# Interface mutations in a nanobody designed against an STY0301 family protein

The target was an STY0301 family protein, possibly a single domain of it. The site comprised several strands and their neighboring loops.

Target sequence: MKTFLFCAFLLALSTGCAAMQPIDCPATLAVTSAASPPGDWQVVTPTGTRSLDRVGFYSGPPSEQVSLAPDSTVEGGGKSLDVWTFSPSTDEPLWVACFYVGTTLFIAKPMPHGMKRCSVNYATTRSGSRLRLAEAHCQ

Starting nanobody (VHH) sequence: QVQLVESGGGLVQPRGSLRLSCAASGFLSNIDSVSWYRQAPGKEREMVSTIIIRRDTTNYSDSVKGRFTISRDNAKNTVYLHMNSLKPEDTAVYYCNAYYMGYGPWGQGTQVTVSS

This is the structural model for those sequences.
Amino acid sequence: MKTFLFCAFLLALSTGCAAMQPIDCPATLAVTSAASPPGDWQVVTPTGTRSLDRVGFYSGPPSEQVSLAPDSTVEGGGKSLDVWTFSPSTDEPLWVACFYVGTTLFIAKPMPHGMKRCSVNYATTRSGSRLRLAEAHCQ
Amino acid sequence: QVQLVESGGGLVQPRGSLRLSCAASGFLSNIDSVSWYRQAPGKEREMVSTIIIRRDTTNYSDSVKGRFTISRDNAKNTVYLHMNSLKPEDTAVYYCNAYYMGYGPWGQGTQVTVSS
């Protein structure tokens, strides 16, 4: 694990130093689709591998639909940064969600307890449109 | 796709009030939350209030708690920000954002200026 630490005094592993943790959304997702077309129309299933497009967070399982909008955004220099700050008093576990190009299917899992801050950075066009996810970290 | 139009900004004296409107078109029923953000020059765009649509739950930043109220009118497909006890520090462009599946379109923004 690559850890960015700011620590005062250490001889042994310290539990008091903040660690940046990369978000481990898969870079690609294999997606299958199905449809029940009417009459004599036929289903054509294209190749289903999709690239990671966005990362988001939910309070509780995504089936409860409590997605968390970023607390702030910073744009400039060909980048767009979304930042979330989480309250320690929240009882609901946080879930990370990974969204993929060209599909509404997404994957999600619970995050470790005690995450306080996450950031997601995107490369952008000069007009500010998001091109690709660059980095995503939590601490 | 949801399109958003903010309105209701203007020049106001300290301790005054304004009501901002965020009129939505399109598929608001699929949106997880609608939020108001503000951005002063040289600062990041920061959330001031949000309403989670399916739970009808509201949240506020510490800087606006007790002064601002977010509400919605489902018949008009509109979300409001009622701003009371305005301070010069509230001067910013206010944006609404409709958030769904890690993405949310922005409106064009409406300027609020509180005279110092």
């Amino acid at each position: 694990m690559k850890t960015f630490l700011f620590c005062a005094f250490l001889l042994a592993l310290s539990t008091g130093c903040a660690a940046m943790q990369p978000i481990d959304c898969p870079a690609t997702l294999a997606v299958t689709s199905a449809a029940s077309p009417p009459g004599d129309w036929q289903v054509v299933t294209p190749t289903g591998t999709r690239s990671l497009d966005r990362v988001g967070f939910y309070s509780g399982p995504p089936s409860e639909q409590v997605s968390l909008a970023p607390d702030s955004t910073v744009e400039g220099g060909g980048k767009s940064l979304d930042v979330w700050t989480f309250s320690p008093s929240t009882d609901e576990p946080l879930w990370v969600a990974c969204f993929y190009v060209g599909t509404t299917l997404f994957i999600a899992k619970p995050m470790p307890h005690g995450m306080k801050r996450c950031s997601v950075n995107y490369a952008t066009t000069r007009s500010g449109s998001r091109l690709r996810l660059a980095e995503a970290h939590c601490q | 796709q949801v399109q958003l139009v903010e309105s209701g900004g203007g020049l106001v004296q300290p301790r005054g009030s304004l009501r901002l409107s965020c009129a939505a078109s399109g598929f608001l029923s699929n949106i997880d939350s609608v939020s108001w953000y503000r951005q002063a020059p040289g600062k990041e765009r920061e959330m001031v209030s949000t309403i989670i649509i399916r739970r009808d739950t509201t949240n506020y930043s510490d800087s606006v708690k007790g002064r601002f109220t977010i509400s919605r009118d489902n018949a008009k497909n509109t979300v409001y920000l009622h701003m009371n006890s305005l301070k010069p520090e509230d001067t910013a462009v206010y944006y609404c954002n409709a958030y769904y599946m890690g993405y949310g379109p922005w409106g064009q923004g409406t300027q609020v200026t509180v005279s110092s």

All structures and binding effects were predicted, not measured, and could be mistaken. Residues are numbered sequentially along each chain, not by an antibody scheme.

In the starting model, the binder's framework lay along target residues A69 to V74, CDR1 and CDR2 met E64 to S67, and CDR3 spanned S67 to P70 and a patch around target R54 and F99. Every mutation was in the binder, and each variant was built from and compared with the current lead, initially the starting design.

## 1. D32L+M101Q

D32L+M101Q made for a much worse predicted binder. In CDR1, D32 had hydrogen-bonded to target S67, which a leucine side chain cannot do. In CDR3, M101 had rested against target F99, T104 and F106, a largely nonpolar patch probably less suited to glutamine. The variant could not be placed reliably, and either mutation may have been responsible.

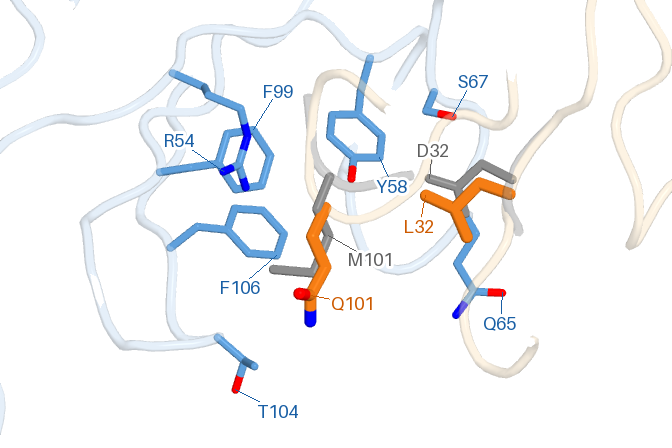
D32L+M101Q near target S67, F99, T104 and F106, with old side chains in gray, new ones in orange and target residues in blue. Only one of the repeated predictions is pictured each time, with dashes for its possible hydrogen bonds; some don't hold up in repeat predictions, and the text doesn't count them.

## 2. G102M

Given G102M, the binder was expected to bind far more weakly. This CDR3 glycine had only grazed target R54 and F99. No dependable complex emerged, but there may have been too little room for a long side chain.

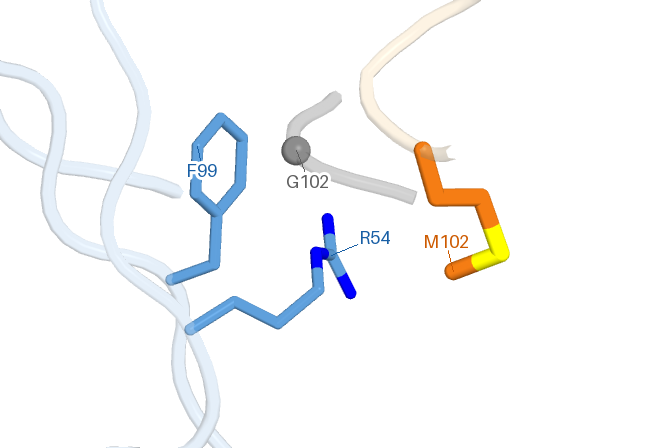
G102M beside target R54 and F99.

## 3. R54G+Y99W

R54G+Y99W strongly disfavored predicted binding. Binder R54, in CDR2, had hydrogen-bonded to target Q65, while Y99, in CDR3, had covered target S67 through P70. Glycine removed the arginine side chain and tryptophan enlarged the ring, but their effects could not be separated, and the binding geometry was uncertain.

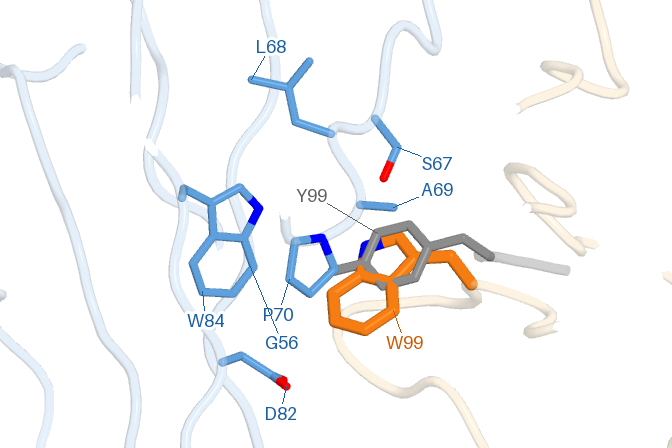
Y99W with target S67 to P70 and W84.

## 4. Y99F

With Y99F, modelled binding appeared diminished. Phenylalanine kept the ring that had lain against target S67 to P70 and lacked only the hydroxyl, yet gave no trustworthy placement. No hydrogen bond had been assigned to that hydroxyl, so the contacts did not explain the loss.

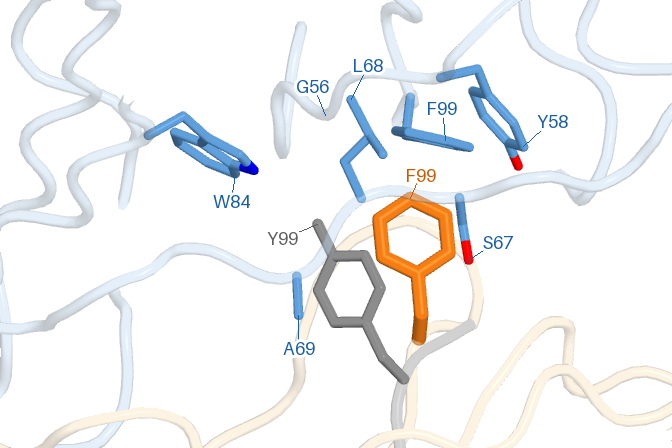
Y99F near target Y58, S67, L68, A69 and W84.

## 5. R54V+Y99M

R54V+Y99M yielded a worse predicted binder. Valine could not reproduce the arginine's hydrogen bond to target Q65, and methionine offered no flat ring to target S67 to P70. Either loss could have mattered, and the complex remained poorly defined.

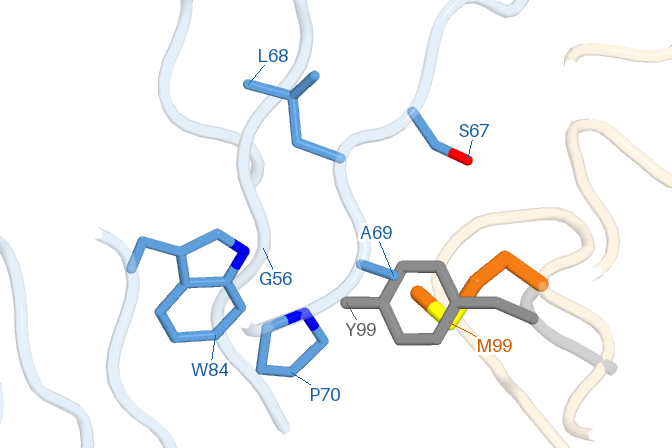
Y99M with target S67 to P70 and W84.

## 6. D32E

Given D32E, the binder was expected to bind better. Aspartate had reached only target S67. Glutamate kept that hydrogen bond, added another to target Y58, and lay against Y58, Q65 and S67. The extra methylene apparently let the carboxylate bridge both hydroxyl-bearing residues. This variant became the current lead.

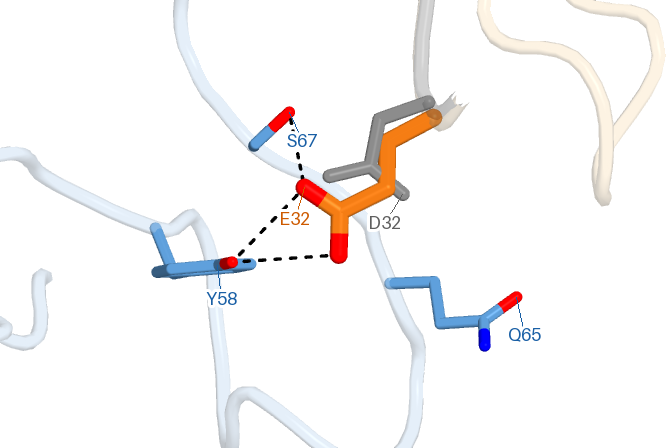
D32E with target Y58, Q65 and S67.

## 7. G102M

G102M, now combined with E32, strongly disfavored predicted binding. Where glycine had made only marginal contact, methionine pressed against target G56, S67 and F99. However, binder Y99 lost its packing with target S67 and L68, and binder R54 lost its packing with target Q65. The larger side chain seemed to gain contacts by displacing its neighbors.

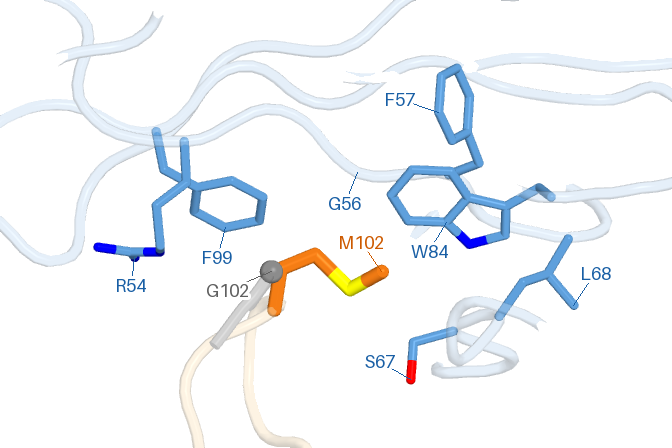
G102M among target G56, S67, L68 and F99.

## 8. I52L

In the presence of I52L, predicted binding appeared enhanced. Both isomers at this CDR2 position contacted target V66, and the contact changes lay elsewhere. Binder R55 exchanged salt bridges with target E64 and E92 for hydrogen bonds to target S59, including its backbone. The backbone of binder G102 also gained a hydrogen bond to target R54.

Moving the side-chain branch away from the backbone may have let the loops settle more favorably. I52L was carried forward alongside D32E.

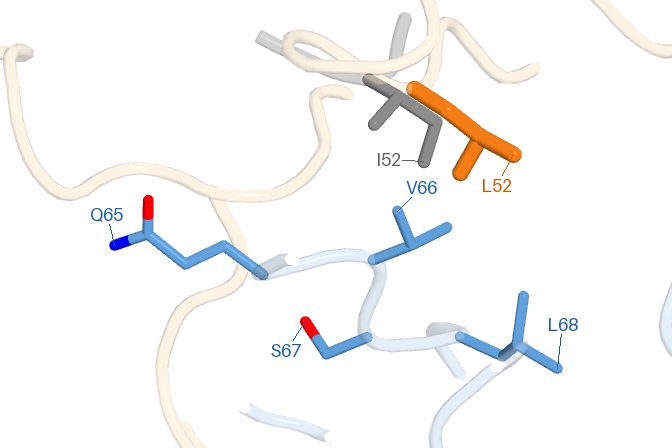
I52L beside target Q65 to L68.

## 9. L52F

L52F made for a worse binder in the predictions. Phenylalanine kept leucine's contact with target V66 and also reached L68, but binder R55 lost its hydrogen bonds to target S59, and binder M101 drew away from target F106. The ring was probably too bulky to preserve the surrounding fit.

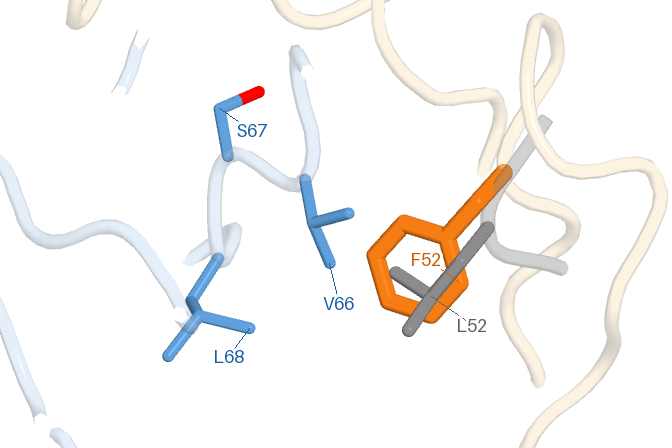
L52F with target V66, S67 and L68.

## 10. N97D

With N97D, the binder was predicted to bind much less well, and its position on the target was unresolved. N97, at the base of CDR3, had only brushed target A69. That slight contact explained little, although a negative charge may have been costly beside a nonpolar residue.

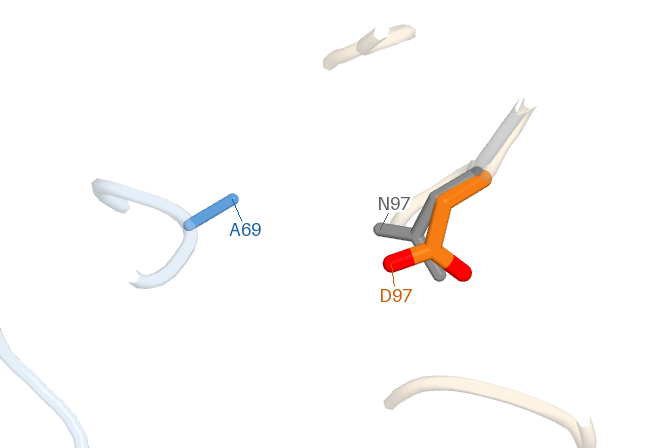
N97D near target A69, with the variant laid onto the earlier design's pose.

## 11. E32M+Y100Q

E32M+Y100Q sharply disfavored computed binding and produced no reliable arrangement. Methionine lacked the carboxylate that had hydrogen-bonded to target Y58 and S67, a plausible cause. Y100 had scarcely met target S67 but might have supported the shape of CDR3, so neither mutation could be singled out.

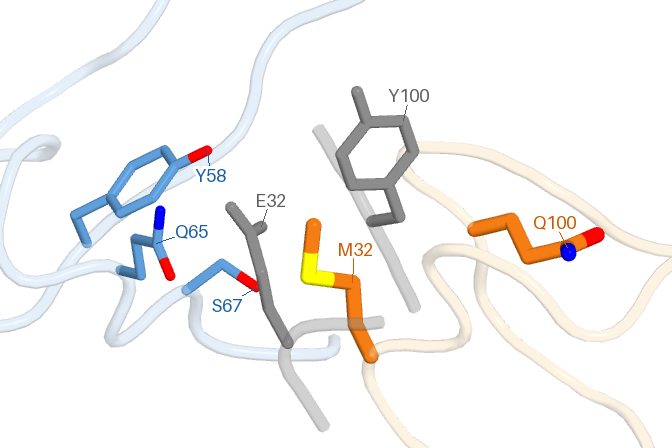
E32M+Y100Q near target Y58, Q65 and S67.

## 12. L52E

With L52E, modelled binding appeared greatly diminished. Glutamate still touched target V66, but placed a charge against a hydrophobic side chain that leucine had probably suited better. Binder R55 also gave up its hydrogen bonds to target S59 and returned to the salt bridge with target E64.

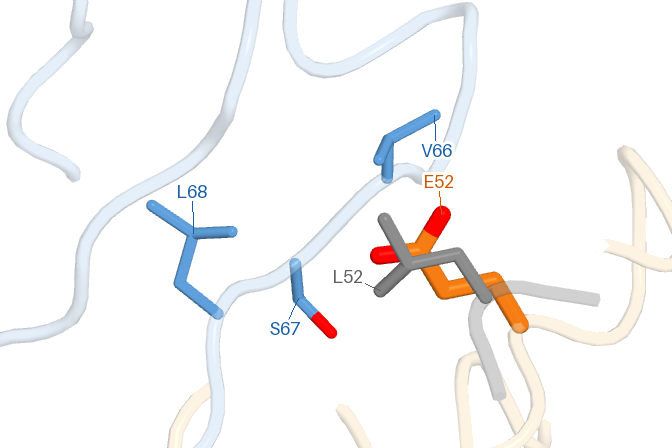
L52E with target V66, S67 and L68.

## 13. S35R

S35R gave a far worse predicted binder. The small serine, at the end of CDR1, had sat just within reach of target A69. No credible complex was obtained, possibly because a long, charged arginine obstructed the close approach of this target segment to the framework.

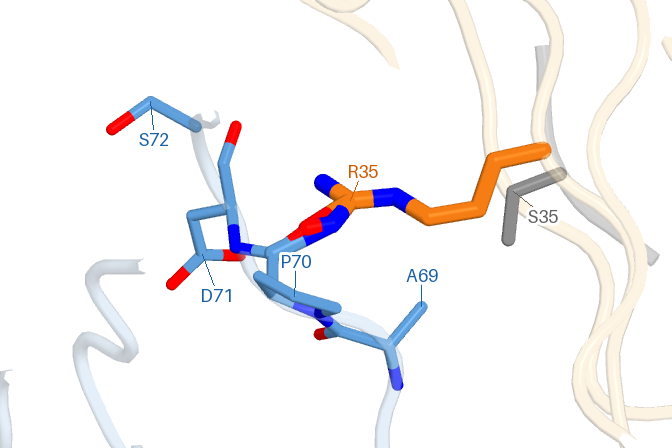
S35R near target A69 to S72.

## 14. G102A+Y103Q

Given G102A+Y103Q, the binder was expected to bind better. Alanine nestled against target F99, although the backbone hydrogen bond that glycine had made to target R54 was no longer seen. Glutamine, like the tyrosine it replaced in CDR3, lay against target R54.

A methyl group may have filled a gap too small for methionine, but neither mutation was tested alone, so the gain belonged to the pair. Both entered the current lead.

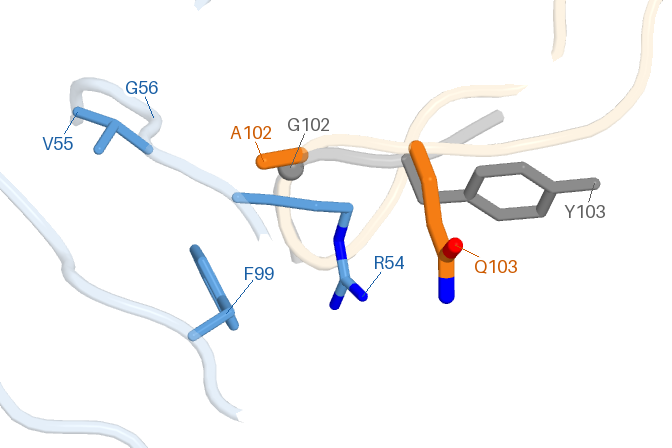
G102A+Y103Q with target R54, V55, G56 and F99.

## 15. Y99M

Y99M on its own disfavored predicted binding. Tyrosine had covered target S67, L68, A69 and P70, whereas methionine reached only A69. Framework residue M47 also lost its contact with target A69. The flexible chain apparently could not replace tyrosine's broad surface, and the current lead was retained.

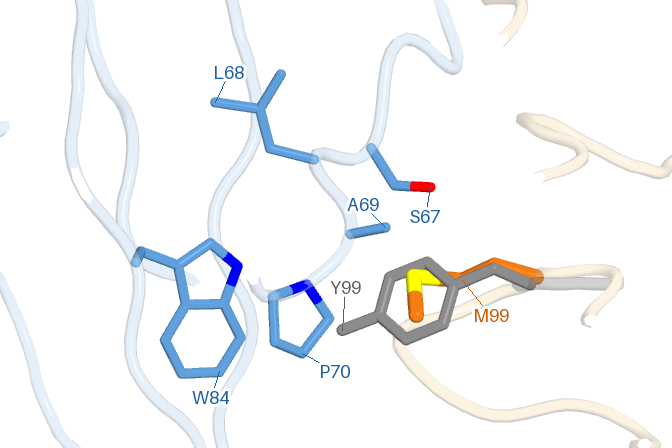
Y99M with target S67 to P70 and W84.

## Final design and what the predictions favored

The best design overall was variant 14, carrying D32E+I52L+G102A+Y103Q. It was predicted to bind far better than the starting design, with a confidently modelled interface.

Final sequence: QVQLVESGGGLVQPRGSLRLSCAASGFLSNIESVSWYRQAPGKEREMVSTILIRRDTTNYSDSVKGRFTISRDNAKNTVYLHMNSLKPEDTAVYYCNAYYMAQGPWGQGTQVTVSS

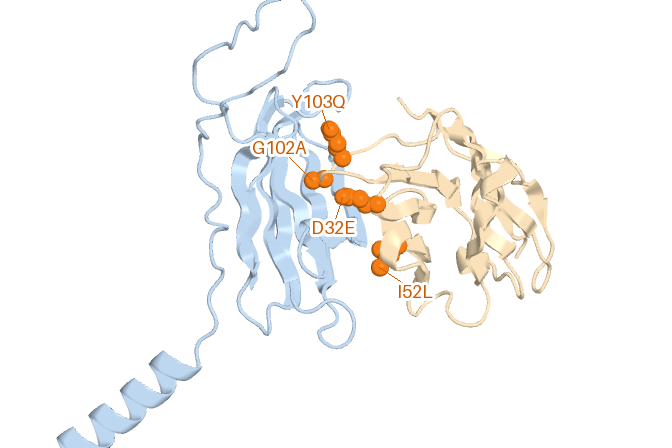
The whole final complex, with the target in pale blue, the binder in pale orange and the side chains that differ from the start as orange spheres.

The framework carried part of this interface, although these residues were never varied. Binder R45 and M47 paired backbone to backbone with target T73 and D71, and binder Y37 hydrogen-bonded to the backbone of target P70. In the loops, binder R54 met target Q65 and binder M101 covered target F99, T104 and F106. These two were changed only alongside other mutations, so their individual importance remained uncertain.

The predictions favored glutamate at binder position 32, long enough to reach both target Y58 and S67, and leucine at 52, against target V66, with binder R55 hydrogen-bonded to target S59. They favored tyrosine at binder position 99, across target S67 to P70, and a small alanine at 102, against target F99, paired with glutamine at 103.

They argued against phenylalanine or glutamate at binder position 52, phenylalanine or methionine at 99, methionine at 102, and the charged replacements S35R and N97D near target A69. Added bulk was disfavored where it cost neighboring residues their contacts.